# Mutating a nanobody against the nicking enzyme V.NaeI

The target is the type II nicking enzyme V.NaeI (vsr) from Lentzea aerocolonigenes.

Target sequence: MSDKSSRAAARARAHASGTYPAPLNAGRSRNMQANRRSGTKPEAALRSALFKLGYRYRKDFLLRLGDGVKVKPDIVFTARKVAVFIDGCFWHVCPDHGRQPTTNEWYWSPKLRRNVERDRTVNQSLTNAGWRVLRVWEHEELQDAVAAVVDTLHHLEHGFDTSAED

Starting nanobody, numbered sequentially along the chain: DVQLVESGGGLVQAGGSLRLSCAASGFTFSDYYMYWGRQAPGKGREWVSDISGSGGSTYYASSVKGRFTISRDNAKNTLYLQMNNLKPEDTALYYCAKDVYYDSSGYEDYWGQGTQVTVSS

Structure prediction before any mutation:
Amino acid sequence: MSDKSSRAAARARAHASGTYPAPLNAGRSRNMQANRRSGTKPEAALRSALFKLGYRYRKDFLLRLGDGVKVKPDIVFTARKVAVFIDGCFWHVCPDHGRQPTTNEWYWSPKLRRNVERDRTVNQSLTNAGWRVLRVWEHEELQDAVAAVVDTLHHLEHGFDTSAED
Amino acid sequence: DVQLVESGGGLVQAGGSLRLSCAASGFTFSDYYMYWGRQAPGKGREWVSDISGSGGSTYYASSVKGRFTISRDNAKNTLYLQMNNLKPEDTALYYCAKDVYYDSSGYEDYWGQGTQVTVSS
Repeated sequence: MSDKSSRAAARARAHASGTYPAPLNAGRSRNMQANRRSGTKPEAALRSALFKLGYRYRKDFLLRLGDGVKVKPDIVFTARKVAVFIDGCFWHVCPDHGRQPTTNEWYWSPKLRRNVERDRTVNQSLTNAGWRVLRVWEHEELQDAVAAVVDTLHHLEHGFDTSAED
Repeated sequence: DVQLVESGGGLVQAGGSLRLSCAASGFTFSDYYMYWGRQAPGKGREWVSDISGSGGSTYYASSVKGRFTISRDNAKNTLYLQMNNLKPEDTALYYCAKDVYYDSSGYEDYWGQGTQVTVSS
């Protein structure tokens, strides 16, 4: 009971802020990184799962925002204005798996910082333009990522998210 | 056809100032972070400063903070580095670079050929 309430609150915060959702399970389930070892890219796994559930979306669709920001989310629901990003742990400096390179640090350290800064700017610009932003790490469980997307779409569809963010 | 052409280098006495320019073409300049790097004789390359596409965010290496100012003019597709209170250790080939964001399929950054700055003691 309290565990489900905590997860609902975390999803509501991700809804409003574009932050990463809390895991629904301590996973023995397949995660999106496990699909990489099988040769399947994390974004492909998430797209396939959503497609099988009947969702239709655009992939790699270029969004041109009014403030001049341009972005290609991994999954775009254009009618509902939902943008989904699957963030690679290295490129976006995941708290659990982000690693600072030991070679060419003069190049990589500032580059990784700029990537994190751009993530924040993109999230803000999308939110300002009326988009819901959902970011998931590539290391997250596939079923948790699917649930986060479905919850985001469901709350918009029903307008029932008043308990989370008012 | 990304092109980055640096200019404004030269010989200057310690304590002096120079302003470097980088003329950019072949891409939508305002979409990209731009940065300056340098390489001193016999040393490895060093990141100096970068600036966001809008110009709203700037960052500096500790060795130049307070003395150098990065800026850009998006109407003229030009990146600048104002260098004040120059020291002999600032002697280097200075080059500008176009940063490529990760979600653009992992492309390497583009580099200019550089402009030489020599600071005499």

All structures and binding effects described here are computed predictions rather than measurements.

## 1. What happens when we change binder Tyr33 to Asp, Ser57 to Asp and Ala97 to Thr?

Predicted binding is greatly reduced, and the starting design remains the running best. Originally, Tyr33 in CDR1 lies against target Arg114 and Arg118, and both it and Ser57 in CDR2 hydrogen-bond to target Glu117. Binder Ala97 makes no steady contact. Two aspartates might repel that glutamate, but the mutant cannot be placed reliably, and no single mutation can be blamed.

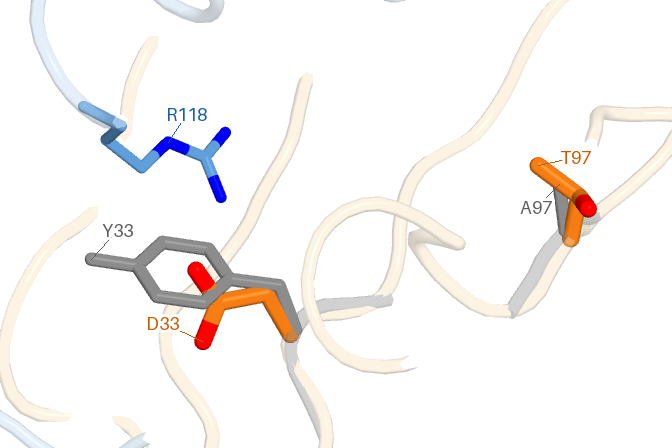
Tyr33 to Asp and Ala97 to Thr with target Arg118, the old binder overlaid on the new pose; old side chains are gray, new ones orange and target residues blue. Only one of the repeated predictions is pictured each time, with dashes for its possible hydrogen bonds; the discussion ignores those that don't recur across predictions.

## 2. What about binder Tyr33 to His, Ala97 to Val and Asp109 to Gln?

Predicted affinity decreases sharply, so the mutant is dropped. Asp109 in CDR3 normally hydrogen-bonds to target Tyr107 and forms a salt bridge with target Lys111, which neutral glutamine cannot reproduce. The new pose is again too uncertain to read. Both mutants so far replace binder Tyr33, suggesting that it matters, though neither isolates it.

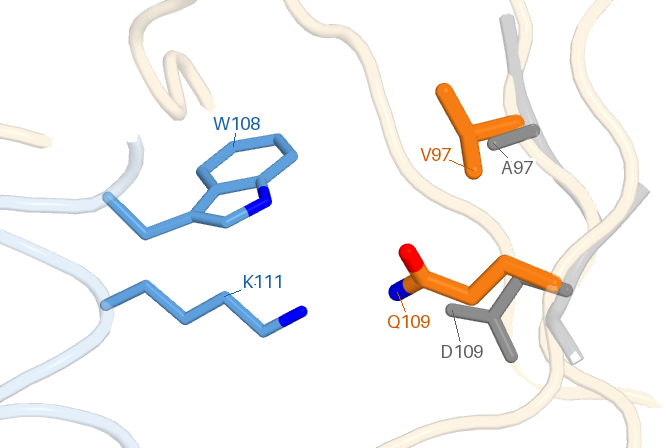
Asp109 to Gln and Ala97 to Val with target Trp108 and Lys111, the old binder overlaid on the new pose.

## 3. How does the binder fare with Ser57 to Asn and Val100 to Glu?

Predicted binding is essentially unchanged, and neither mutation is kept. Asn57 loses serine's hydrogen bond to target Glu117, so that bond appears dispensable in this shifted pose. Glu100 in CDR3 retains the bond to target Lys111, which uses the backbone and so need not depend on the side chain.

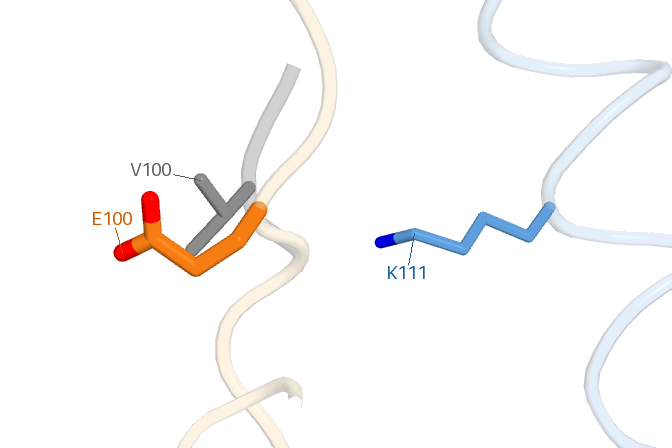
Val100 to Glu with target Lys111, the old binder overlaid on the new pose.

## 4. What follows from binder Asp31 to Glu, Ala97 to Val, Val100 to Thr and Tyr102 to Trp?

Predicted binding is slightly improved, making this mutant the running best. In CDR1, Glu31 keeps the salt bridge to target Lys70 and now also rests against it, plausibly through its extra length. In CDR3, Val97 makes no steady contact, Thr100 keeps the backbone bond, and Trp102 touches target Trp91 but loses His92. The pose shifts and sheds other contacts, so the source of the small gain is unclear.

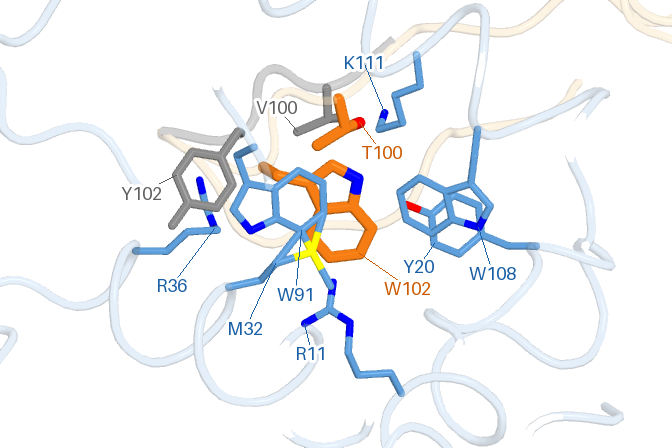
Tyr102 to Trp and Val100 to Thr with target Trp91, Trp108 and Lys111, the old binder overlaid on the new pose.

## 5. What if we change binder Trp102 to Tyr, Asp103 to Glu and Ser104 to Pro?

Predicted affinity holds about level, and the running best stands. Tyr102 reaches target His92 and Asn115 as well as Trp91. Its CDR3 neighbor Glu103 loses a faint contact with target His92, while binder position 104 stays unengaged. Broader contact by one ring does not guarantee a gain.

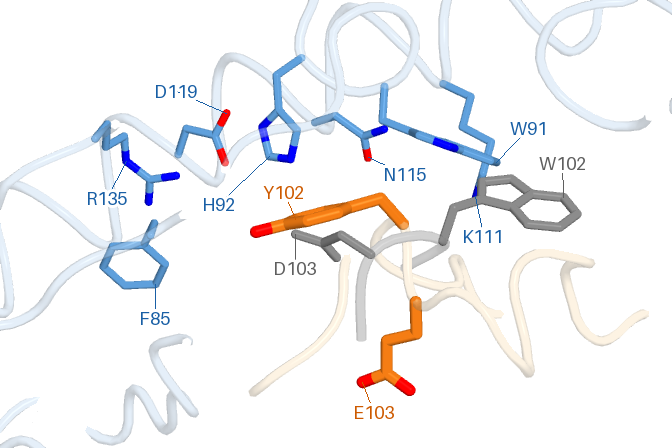
Trp102 to Tyr and Asp103 to Glu with target Trp91, His92 and Asn115.

## 6. What do binder Trp102 to Tyr and Tyr107 to Trp do together?

They leave predicted binding about the same and are not carried forward. Either ring at binder position 102 meets target Trp91. The new Trp107 engages target Trp91 and Trp108 and makes a backbone hydrogen bond to Lys111, where tyrosine had no steady partner. These added contacts do not explain the flat result.

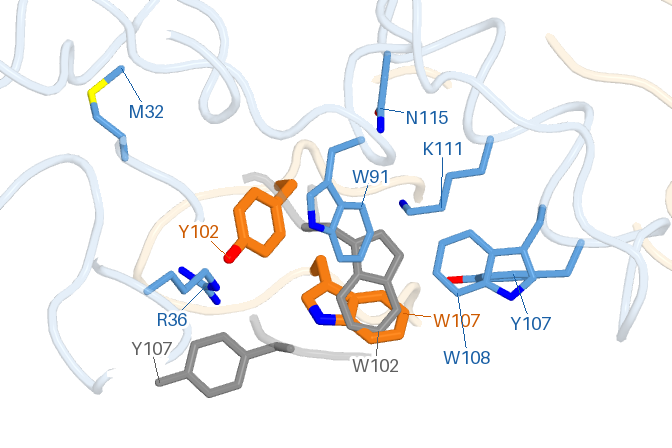
Binder Trp102 to Tyr and Tyr107 to Trp with target Trp91, Trp108 and Lys111.

## 7. How do binder Gly53 to Trp, Trp102 to Tyr and Tyr107 to Thr affect the complex?

The combination is predicted to stabilize the complex and becomes the running best. Gly53 in CDR2 has no side chain to offer, whereas tryptophan spreads across target Gly68, Val69, Arg118 and Thr121. A flat ring suits such a surface of backbone and aliphatic carbon.

Binder Tyr102 still touches target Trp91, and binder position 107 remains unengaged. As the pose shifts, binder Glu31 gains a salt bridge to target Arg64, and binder Tyr32 a hydrogen bond to target Lys70. The ring at 53 is a plausible contributor, but it is not tested alone.

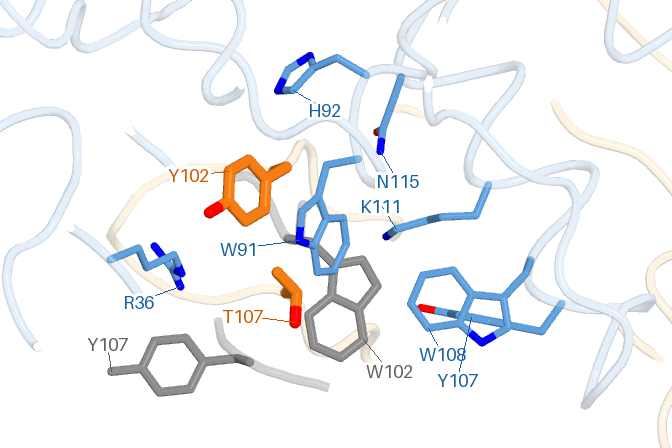
Binder Trp102 to Tyr and Tyr107 to Thr with target Trp91, His92 and Trp108.

## 8. What comes of binder Trp53 to Tyr and Tyr102 to His?

Predicted binding is roughly unchanged, so the running best stays. Tyr53 covers target Gly68, Val69 and Arg118 but misses Thr121. Binder His102 trades target Trp91 for Phe85. Smaller rings appear tolerated at both positions.

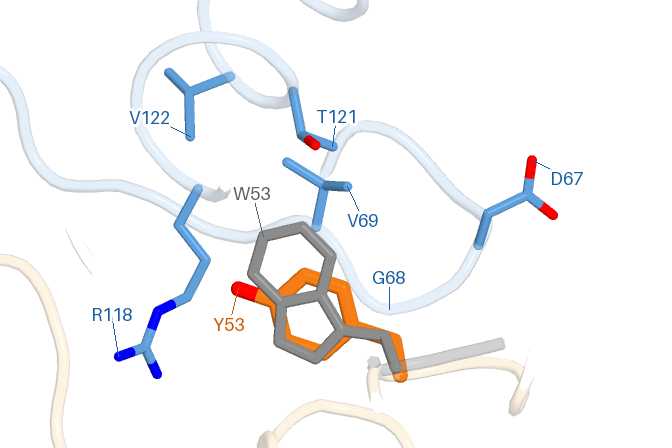
Trp53 to Tyr with target Gly68, Val69, Arg118 and Thr121.

## 9. What about binder Trp53 to Tyr with Glu108 to Phe?

Predicted affinity barely moves, and the pair is set aside. Tyr53 again keeps the patch apart from target Thr121. At position 108 in CDR3, neither glutamate nor phenylalanine holds a steady contact, so the added hydrophobic surface seems to go unused.

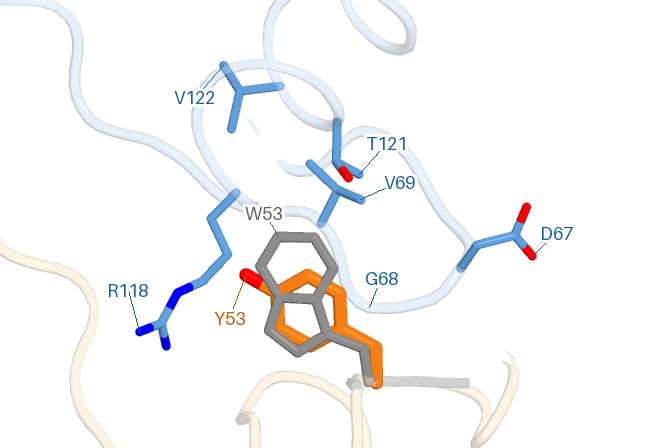
Trp53 to Tyr beside target Gly68, Val69 and Arg118.

## 10. What if we combine binder Trp53 to Tyr, Thr107 to Glu and Glu108 to Phe?

The complex is predicted to be about as stable as the running best, which is retained. Tyr53 behaves as before. Two previously unengaged binder positions find partners: Glu107 pairs with target Arg7, and Phe108 lies against target Arg11, Tyr20 and Ala26. Meanwhile, binder Tyr32 and Tyr33 lose their hydrogen bonds to target Lys70 and Glu117, so gains and losses may cancel.

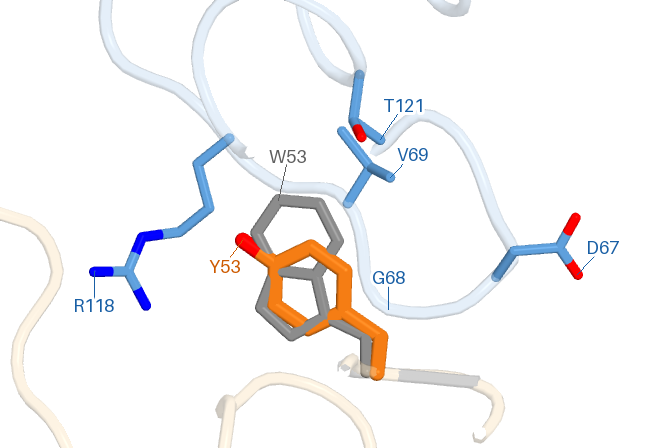
Trp53 to Tyr with target Gly68, Val69 and Arg118, the old binder overlaid on the new pose.

## 11. How does the binder respond to Trp53 to Tyr and Ser104 to Arg?

Predicted binding is effectively unchanged, and neither mutation is adopted. Tyr53 occupies its usual patch. Unlike serine, Arg104 reaches the target, forming salt bridges with Glu43 and Asp74 and a hydrogen bond to the Ile86 backbone. The cost of desolvating charges and ordering a long side chain may offset these bonds.

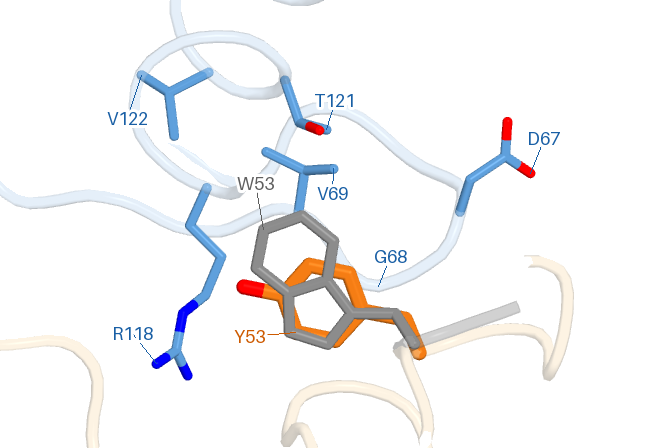
Trp53 to Tyr alongside target Gly68, Val69, Arg118 and Thr121.

## 12. What does binder Tyr102 to His do alone?

Predicted affinity stays about the same, and tyrosine is kept. Histidine leaves target Trp91 to touch Phe85 and hydrogen-bond to Asp74, apparently an even exchange. This mutant differs from mutant 8 only at binder position 53, suggesting that tryptophan and tyrosine serve similarly there.

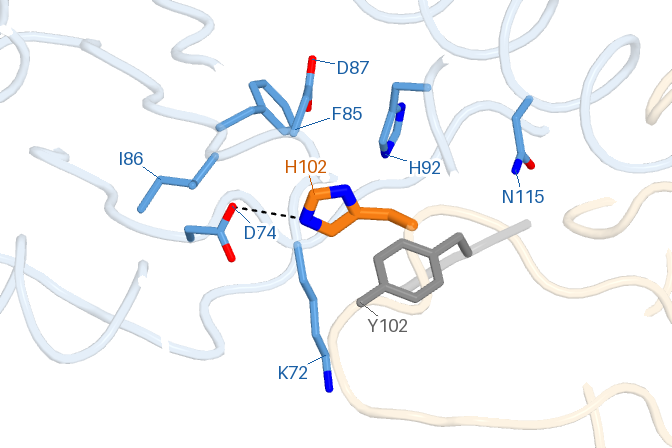
Tyr102 to His with target Asp74, Phe85 and His92.

## 13. What happens with binder Trp53 to Tyr and Thr107 to Tyr?

Predicted affinity increases slightly, and this mutant becomes the running best. Tyr53 holds target Gly68, Val69 and Arg118 while giving up Thr121. The restored binder Tyr107, like threonine, has no steady partner. The pose shifts, but these contacts do not account for the gain.

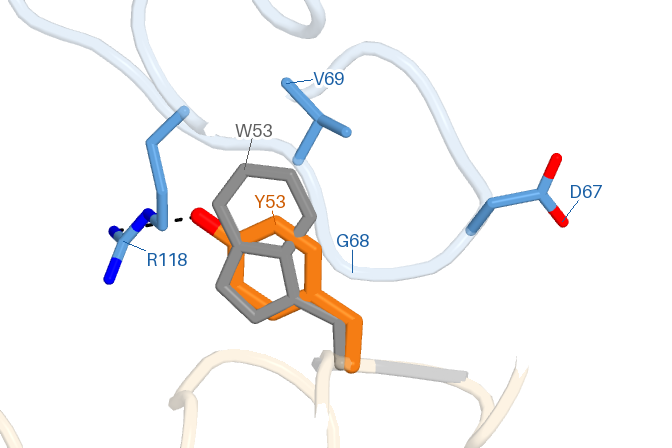
Trp53 to Tyr with target Asp67, Gly68, Val69 and Arg118, the old binder overlaid on the new pose.

## 14. What is the effect of binder Glu108 to Ile?

Predicted binding is about unchanged, so glutamate stays. In the running best, Glu108 forms a salt bridge with target Arg30. Isoleucine instead rests against target His15, Ala16 and Ser17. The shifted pose also brings binder Arg45 near the like charge of target Arg11, and the new packing may merely balance such costs.

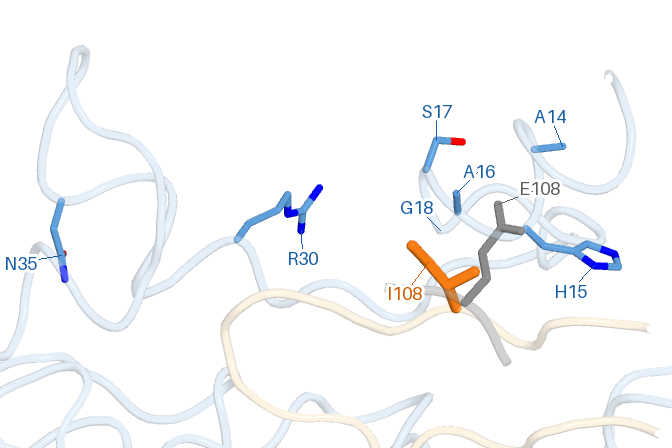
Glu108 to Ile with target His15, Ala16, Ser17 and Arg30.

## What does this target want from a binder?

The best design overall is mutant 13: DVQLVESGGGLVQAGGSLRLSCAASGFTFSEYYMYWGRQAPGKGREWVSDISYSGGSTYYASSVKGRFTISRDNAKNTLYLQMNNLKPEDTALYYCVKDTYYDSSGYEDYWGQGTQVTVSS

Its net mutations are Asp31 to Glu, Gly53 to Tyr, Ala97 to Val and Val100 to Thr. Predicted binding is greatly improved over the start, with moderate confidence in the modelled interface.

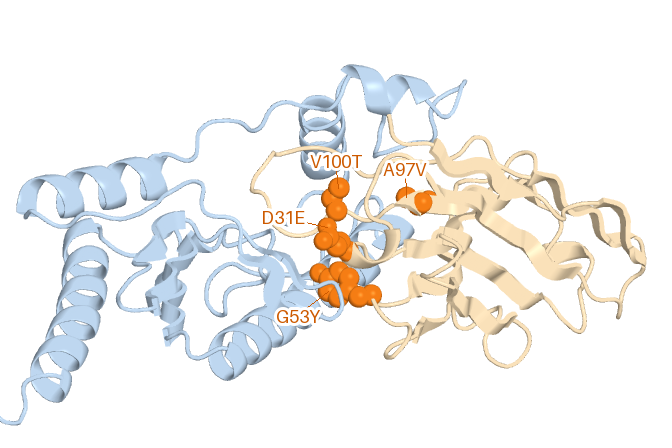
The final complex, with the target pale blue, the binder pale orange and side chains that differ from the start as orange spheres.

The predictions favor acidic side chains facing the target's basic helix. Binder Asp50 pairs with target Arg113 and Arg114, binder Asp99 with target Lys111 and Arg114, and binder Asp109 with target Lys111. Aromatics surround these pairs. The binder's Tyr33, Tyr35, Tyr59 and Tyr101 line the helix, with Tyr33 and Tyr59 hydrogen-bonding to target Glu117. From the binder's framework, Trp47 covers target Pro110, while Arg45 and Trp111 meet target Trp106.

Beside this core, the favored designs have glutamate at binder position 31, facing target Arg64 and Lys70, and tyrosine or tryptophan at 53, over target Gly68, Val69 and Arg118. Both features arrive with other mutations, so their individual worth is inferred. Binder position 100 keeps its backbone bond with each side chain tried, and 102 accepts several rings.

The predictions argue against combinations that replace binder Tyr33 while adding acid near target Glu117 or removing binder Asp109. They also give little reason to chase extra contacts at binder positions 104, 107 and 108, where mutants with new salt bridges or packing can leave predicted affinity unchanged.